Designing a minibinder against a Rotaria TIR domain

The chemical problem at this site, on a TIR domain-containing protein from Rotaria, was to cover nonpolar side chains spread over strands and a neighboring helix, while accommodating the backbone groups and charges around them. The starting design, a 71-residue minibinder, approached with its second and third helices. All structures and binding outcomes described here were computed, and none was measured.

Target sequence: MLQQQQQKHVMLSYEWQVQKLVLSIYDYLVEKQVPVWMDIKAGIPSDNLYEGIAEAVENSSCFVCFMTPDYQESDFCKQELQYAKQCNIPIIPLKLEENWSPTSWLGNEL

Starting binder sequence: ESEEERRRRIEEMAERIYERGVEKARREGLSAEEIRSLIASVYRRVVEENGLSVEEQLELLLVLIEIMANN

The predicted pose of the binder on its target:
Amino acid sequence: MLQQQQQKHVMLSYEWQVQKLVLSIYDYLVEKQVPVWMDIKAGIPSDNLYEGIAEAVENSSCFVCFMTPDYQESDFCKQELQYAKQCNIPIIPLKLEENWSPTSWLGNEL
Amino acid sequence: ESEEERRRRIEEMAERIYERGVEKARREGLSAEEIRSLIASVYRRVVEENGLSVEEQLELLLVLIEIMANN
């Protein structure tokens, strides 16, 4: 029997325009009893937003990034992903648009 | 291809990705963190090499995460 002393979560990183899709994935993972983190579910106070997100990244077993052009243009998403890379968190890229490919900082991550 | 055939194909992909990671971990003594990173990179390659649609990428990811959560 595998027992983790500290349950790390799957972190869902996304730009708000695809939030409905990400929420449906969150609900699925909760139903399957997979530890999962999503910012709107975490209850982070607005005055501690950056600290709460950094803590979520540090406690991640993997970091799922929902890649869209809007994700690539978001400074918040960029900071989250770059911190996840600094923490050596496994990154799972999910390309949500078939006729688009990440470039710039997001393409370099891949 | 029917929806059932597509779902089985995706499930087989997920199982292969996971098995590839476990085999390499056993062979090289990888940590749990290294195994997860390897599985993530194999997932990315499978998506690119097979030109998976958005729906296929999502299905593959969900099945793979479930497998990883169950060991």
């Amino acid at each position: 029997m595998l027992q983790q002393q500290q349950q790390k979560h799957v972190m869902l990183s996304y730009e708000w325009q695809v939030q409905k899709l990400v929420l449906s994935i969150y609900d699925y993972l909760v139903e399957k009893q997979v530890p999962v983190w999503m910012d709107i579910k975490a209850g982070i106070p607005s005055d501690n937003l950056y600290e709460g997100i950094a803590e979520a990244v540090e406690n991640s077993s993997c970091f799922v990034c929902f890649m869209t052009p809007d994700y690539q243009e978001s400074d918040f998403c960029k900071q989250e992903l770059q911190y996840a890379k600094q923490c050596n968190i496994p990154i799972i890229p999910l390309k949500l648009e078939e006729n688009w490919s990440p470039t710039s900082w997001l393409g370099n991550e891949l | 291809e029917s929806e059932e055939e597509r779902r089985r194909r995706i499930e087989e992909m997920a199982e292969r990705i996971y098995e590839r990671g476990v085999e390499k971990a056993r062979r090289e003594g990888l940590s749990a963190e290294e195994i997860r990173s390897l599985i993530a990179s194999v997932y990315r390659r499978v998506v690119e090499e097979n030109g998976l649609s958005v729906e296929e990428q999502l299905e593959l990811l969900l099945v793979l995460i479930e497998i990883m959560a169950n060991n």

Each variant was made from the best design so far, called the incumbent, and compared with it. All mutations were in the binder.

Variant 1. With S to V at position 53 and L to D at position 61, the binder was far less likely to bind, by the model, and the start remained the incumbent. Loop residue S53 had only grazed target E98, whereas L61, in helix 3, had rested against target V64, I92 and L94. The variant could not be placed reliably. Burying a carboxylate among those nonpolar strand residues was the likelier cause, though neither mutation was tested alone.

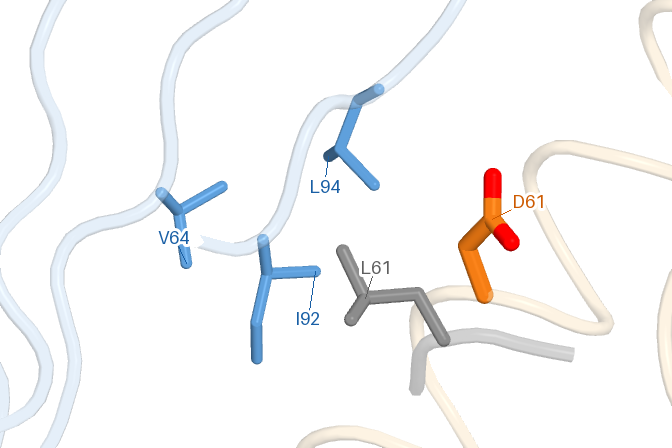
L to D at binder position 61, with the old side chain gray, the new one orange, and target V64, I92 and L94 blue. Only one of the repeated predictions is pictured each time, with dashes for its possible hydrogen bonds; some don't hold up in repeat predictions, and the text doesn't count them.

Variant 2. Changing S to R at position 37 and R to N at position 44, both in helix 2, left computed binding about level, and neither was kept. R37 traded contact with target P90 for a hydrogen bond to the target's N88 backbone. The shorter N44 still met target P93 but no longer reached L110. Gain and loss may have cancelled, or both may have mattered little.

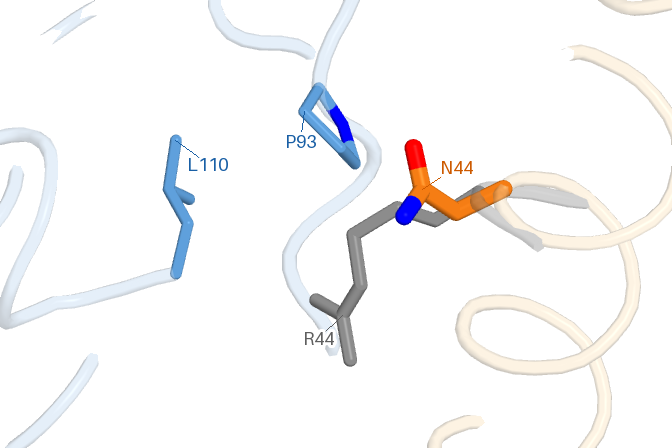
R to N at binder position 44, beside target P93 and L110.

Variant 3. The single mutation L to I at position 58, in helix 3, was predicted to bind far more tightly and became the incumbent. Leucine had leaned on target L94; isoleucine kept that contact and added L21 and I25 on the target's helix. The two side chains are isomers, so the gain probably came from shape, with branching nearer the backbone suiting the space between strand and helix.

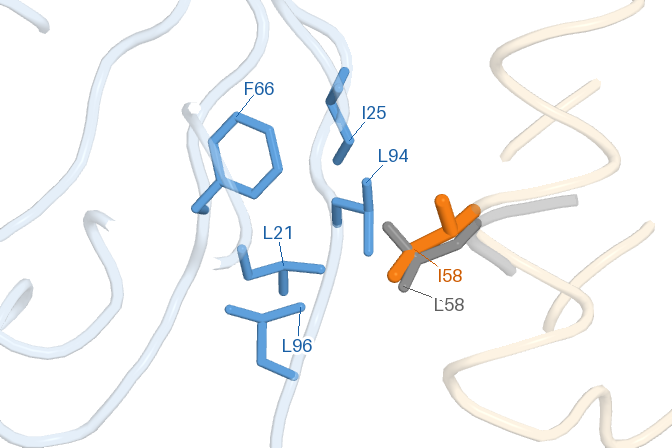
L to I at binder position 58, among target L21, I25, F66, L94 and L96.

Variant 4. Q to R at position 57, together with I to Y at position 58, made the modelled interaction much weaker, and the pair was dropped. Q57 had been only loosely in touch with the target. R57 formed a salt bridge with target E98 and a hydrogen bond to the K95 backbone, but also sat near the positive charge of K95. Y58 retained target L94 and lost L21 and I25. Either the charge repulsion or a poorly fitting ring could have outweighed the new polar contacts.

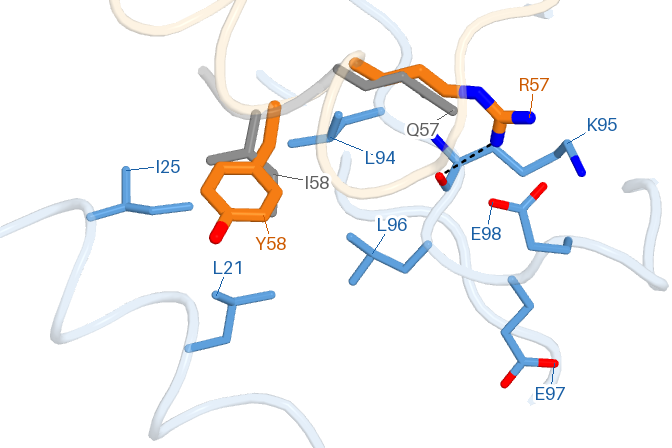
I to Y at binder position 58 and Q to R at 57, with target L21, I25, L94, K95 and E98.

Variant 5. Computed binding went up with R to E at position 20 and E to K at position 48, and both were carried forward. Position 20, in helix 1, made no lasting target contact in either form, and K48, in helix 2, only brushed target L110. Binder R44 meanwhile exchanged its contact with L110 for a hydrogen bond to the target's I91 backbone. These small shifts did not clearly explain the gain.

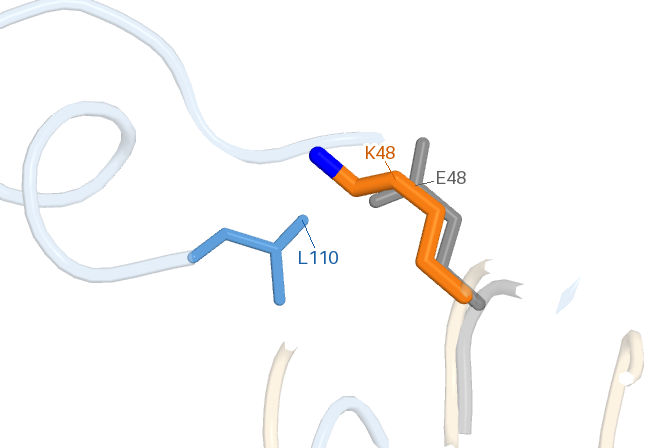
E to K at binder position 48, near target L110.

Variant 6. A design carrying I to F at position 58 and L to I at position 62 was far less likely to bind, by the model, and was set aside. In the incumbent, I58 met target L21, I25 and L94, while L62 lay against Y28 and L29 one helical turn along. The variant had no dependable placement on the target. Both mutations preserved nonpolar character, which suggested a problem of shape at one position or both.

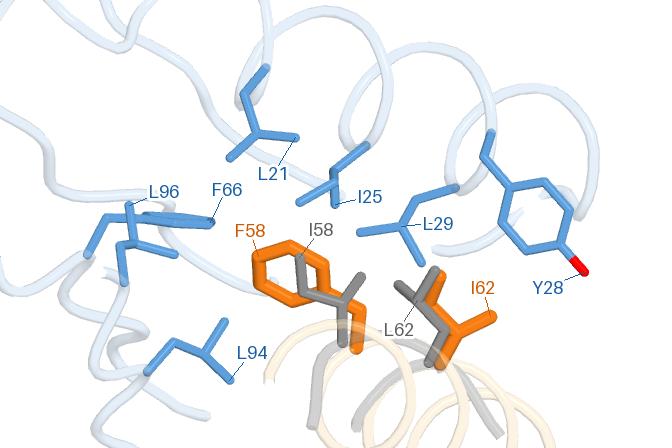
I to F at binder position 58 and L to I at 62, with target L21, I25, Y28, L29 and L94.

Variant 7. R to K at position 36 with L to Y at position 61 was predicted to bind much worse, so the incumbent stood. K36, in helix 2, largely withdrew from target S61 and P90, where arginine had rested. Y61 still met target V64, I92 and L94, but binder I58 lost L94. The larger ring may have disturbed the neighboring fit, although the loosened contact at position 36 could also have been responsible.

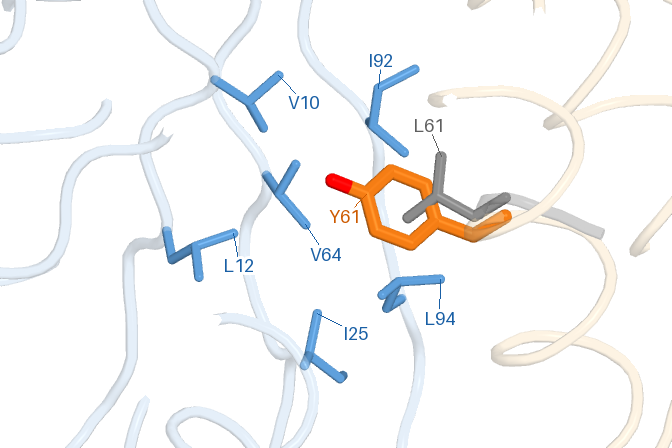
L to Y at binder position 61, with target residues including V64, I92 and L94.

Variant 8. Mutating S to M at position 53 and I to M at position 58 sent computed binding sharply down, and neither was retained. M53 made firmer contact with target E98, as did binder V54. M58 kept target L21 and L94 but let go of I25. A flexible, unbranched chain plausibly filled this space less well than isoleucine, and the added contacts at the edge did not rescue the pair.

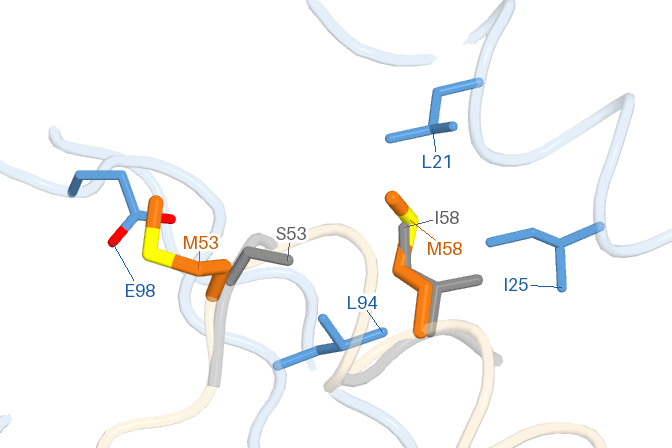
I to M at binder position 58 and S to M at 53, with target L21, I25, L94 and E98.

Variant 9. E to Q at position 33 and Q to M at position 57 strengthened the modelled interaction, giving a new incumbent. E33, in helix 2, had scarcely met target I89 and P90. Q33 lay against P90 and hydrogen-bonded to the backbone of target C87 and N88, chemistry suited to an amide, which can donate hydrogen bonds where a carboxylate cannot. M57, like the glutamine before it, only skimmed target L94 and K95. The contacts pointed to Q33, but its share was not isolated.

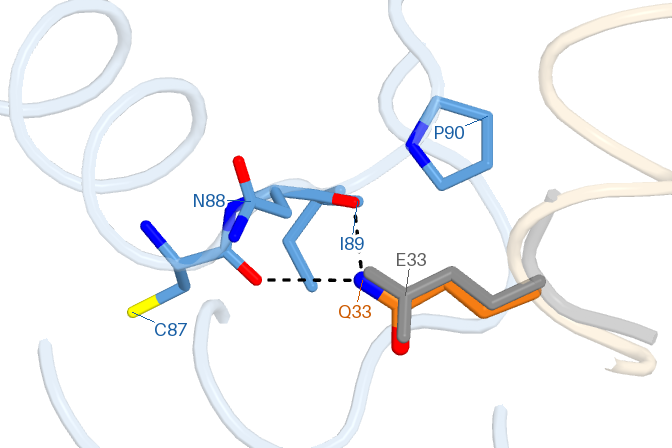
E to Q at binder position 33, beside target C87, N88, I89 and P90.

Variant 10. With V to D at position 54 and I to L at position 58, the binder was far less likely to bind, by the model, and both were discarded. V54, in helix 3, had covered target L96, and I58 had spanned L21, I25 and L94; no reliable complex emerged without them. Returning to leucine undid the mutation of variant 3. Aspartate may have added a penalty by placing negative charge beside nonpolar L96 and near target E98.

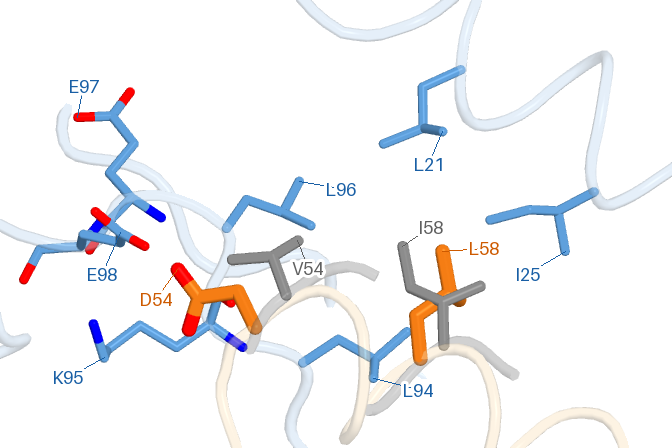
I to L at binder position 58 and V to D at 54, with target L21, I25, L94, L96 and E98.

Variant 11. Y to F at position 43 and R to V at position 44, both in helix 2, were together predicted to bind better and passed into the incumbent. Without its hydroxyl, the ring at 43 kept target I92 and added L94, which binder M57 also engaged as I58 moved off it. V44 kept target P93 but gave up arginine's salt bridge with E109 and its hydrogen bonds to the I91 and E109 backbone. Nonpolar coverage of the strand appeared to be worth more than those polar links.

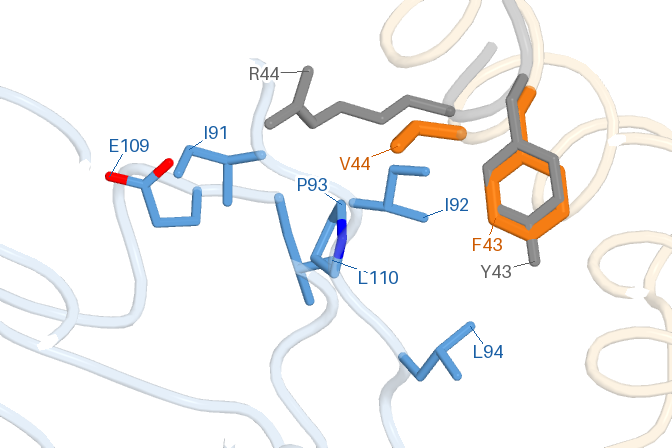
R to V at binder position 44 and Y to F at 43, with target I91, I92, P93, L94 and E109.

Variant 12. The modelled interaction was essentially unchanged by R to E at position 16 and V to L at position 42, and the incumbent stayed. Neither position, in helices 1 and 2 respectively, was in regular contact with the target before or after. Elsewhere, binder I65 picked up target V34 and binder Q33 lost its hydrogen bond to C87, with no evident net effect.

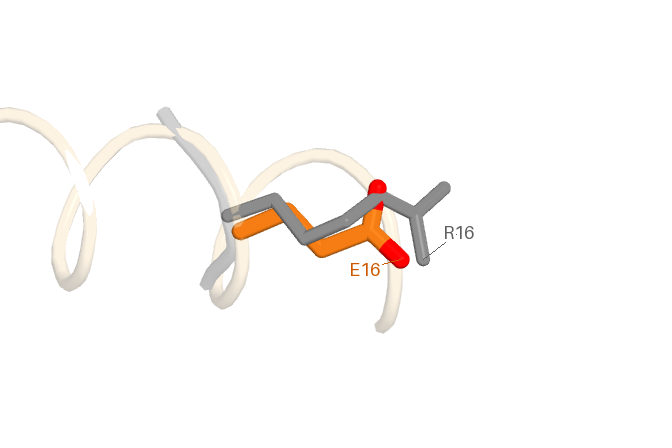
R to E at binder position 16, with no target residue close enough to be drawn.

Variant 13. L to F at position 62, on its own, was predicted to bind much more weakly and was not adopted. Leucine had met target Y28 and L29. Phenylalanine stayed with Y28 but touched I25 in place of L29, and binder E66 no longer rested against target K32. The rigid ring probably fitted this face of the target helix poorly, despite being nonpolar.

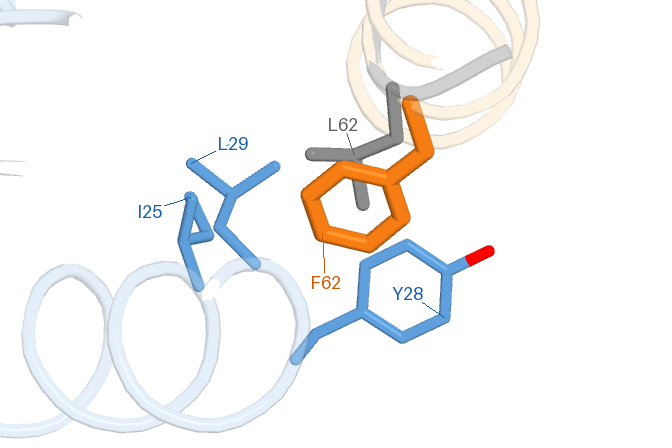
L to F at binder position 62, against target I25, Y28 and L29.

Variant 14. S to R at position 37, this time alone, left computed binding about where it was and was not kept. Serine had only grazed target P90. Arginine lay along N88 and P90 and hydrogen-bonded to the N88 backbone, while binder Q33 lost its bond to target C87. The two binder residues may have competed for the same stretch of backbone.

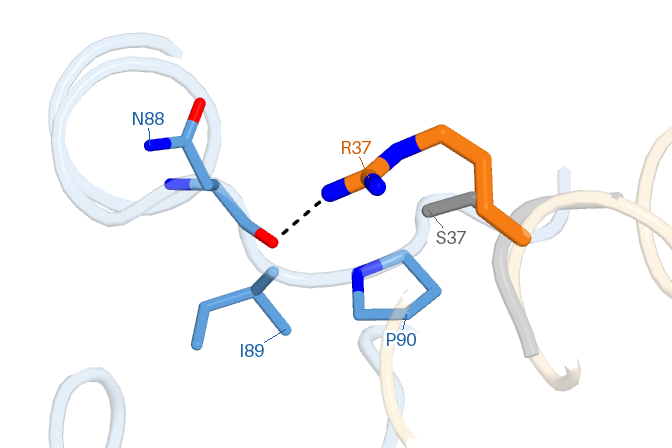
S to R at binder position 37, beside target N88, I89 and P90.

Variant 15. Computed binding fell steeply with A to M at position 40, in helix 2, so alanine stayed. Alanine had made only light contact with target I91 and I92, whereas methionine pressed against I92. The contacts alone did not explain the loss; one possibility was that a small residue here let the helix sit close to the target strand.

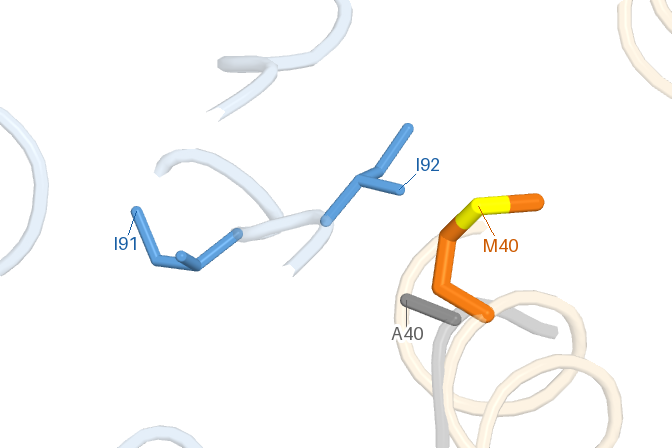
A to M at binder position 40, beside target I91 and I92.

Variant 16. Combining S to V at position 37 with M to Q at position 57 gave a design predicted to bind far worse, and it was dropped. V37 settled more firmly against target P90, while Q57 replaced methionine's contact with target L94 by a hydrogen bond to the K95 backbone. Reduced cover of L94 might have hurt, as might valine's branching and low helix propensity; the two could not be separated.

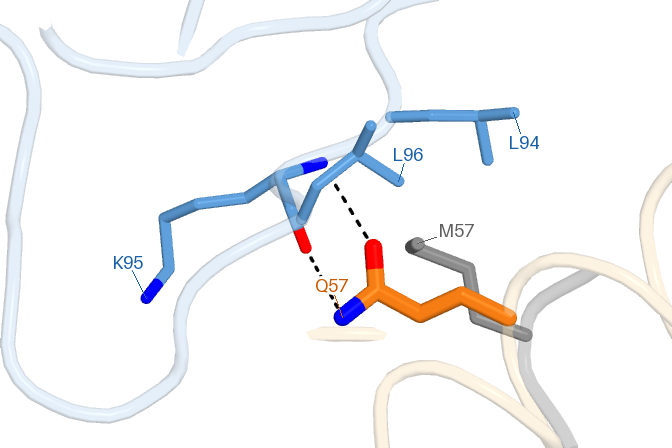
M to Q at binder position 57, near target L94, K95 and L96.

Variant 17. M to E at position 57 was predicted to bind about as well as the incumbent, which was retained. Glutamate still lay against target L94, presumably through the nonpolar part of its side chain. Binder I58 regained L94 as F43 lost it, and V54 gained contacts with target E98. Methionine thus seemed dispensable here, perhaps because several binder residues could share the covering of L94.

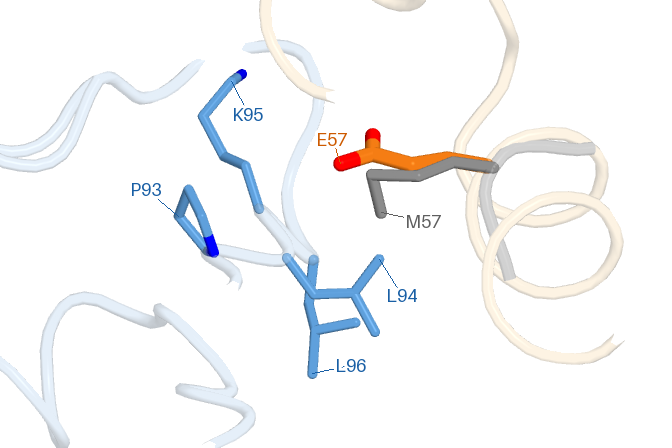
M to E at binder position 57, near target P93, L94, K95 and L96.

The best design overall was variant 11, which had a confidently modelled interface and was predicted to bind far better than the start. It carried E20, Q33, F43, V44, K48, M57 and I58 from variants 3, 5, 9 and 11.

Final binder sequence: ESEEERRRRIEEMAERIYEEGVEKARREGLSAQEIRSLIASVFVRVVKENGLSVEEMIELLLVLIEIMANN

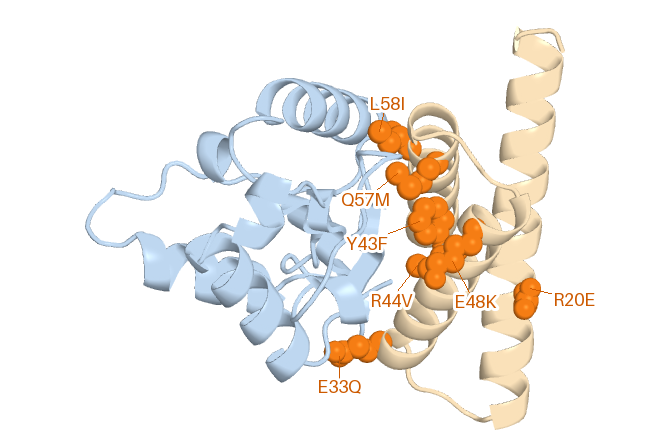
The whole final complex, with the target pale blue, the binder pale orange, and side chains that differ from the start shown as orange spheres.

The predictions favored a closely fitted aliphatic face on binder helix 3: I58 against target L21 and I25, L61 against V64, I92 and L94, and L62 against Y28 and L29. Isoleucine at 58 had the clearest support. Flanking these, binder V54 covered target L96, while I65 met V10 and E66 hydrogen-bonded to Y28, though the last two were never varied.

On helix 2, the predictions favored a small residue at 40, with nonpolar F43 and V44, tested as a pair, over target I92, P93 and L94. Polar side chains belonged at the rim, where binder Q33 bonded to the target's C87 and N88 backbone and R36 rested against S61 and P90. Position 37 accepted serine or arginine, and position 57 methionine or glutamate.

The clearest things to avoid were methionine at 40 and phenylalanine at 62, each of which alone greatly lowered computed binding. Paired mutations also cautioned against aromatic rings at 58 or 61, methionine at 58, and aspartate at 54 or 61. In the model, this target rewarded nonpolar side chains of well-matched shape more consistently than extra bulk or extra hydrogen bonds.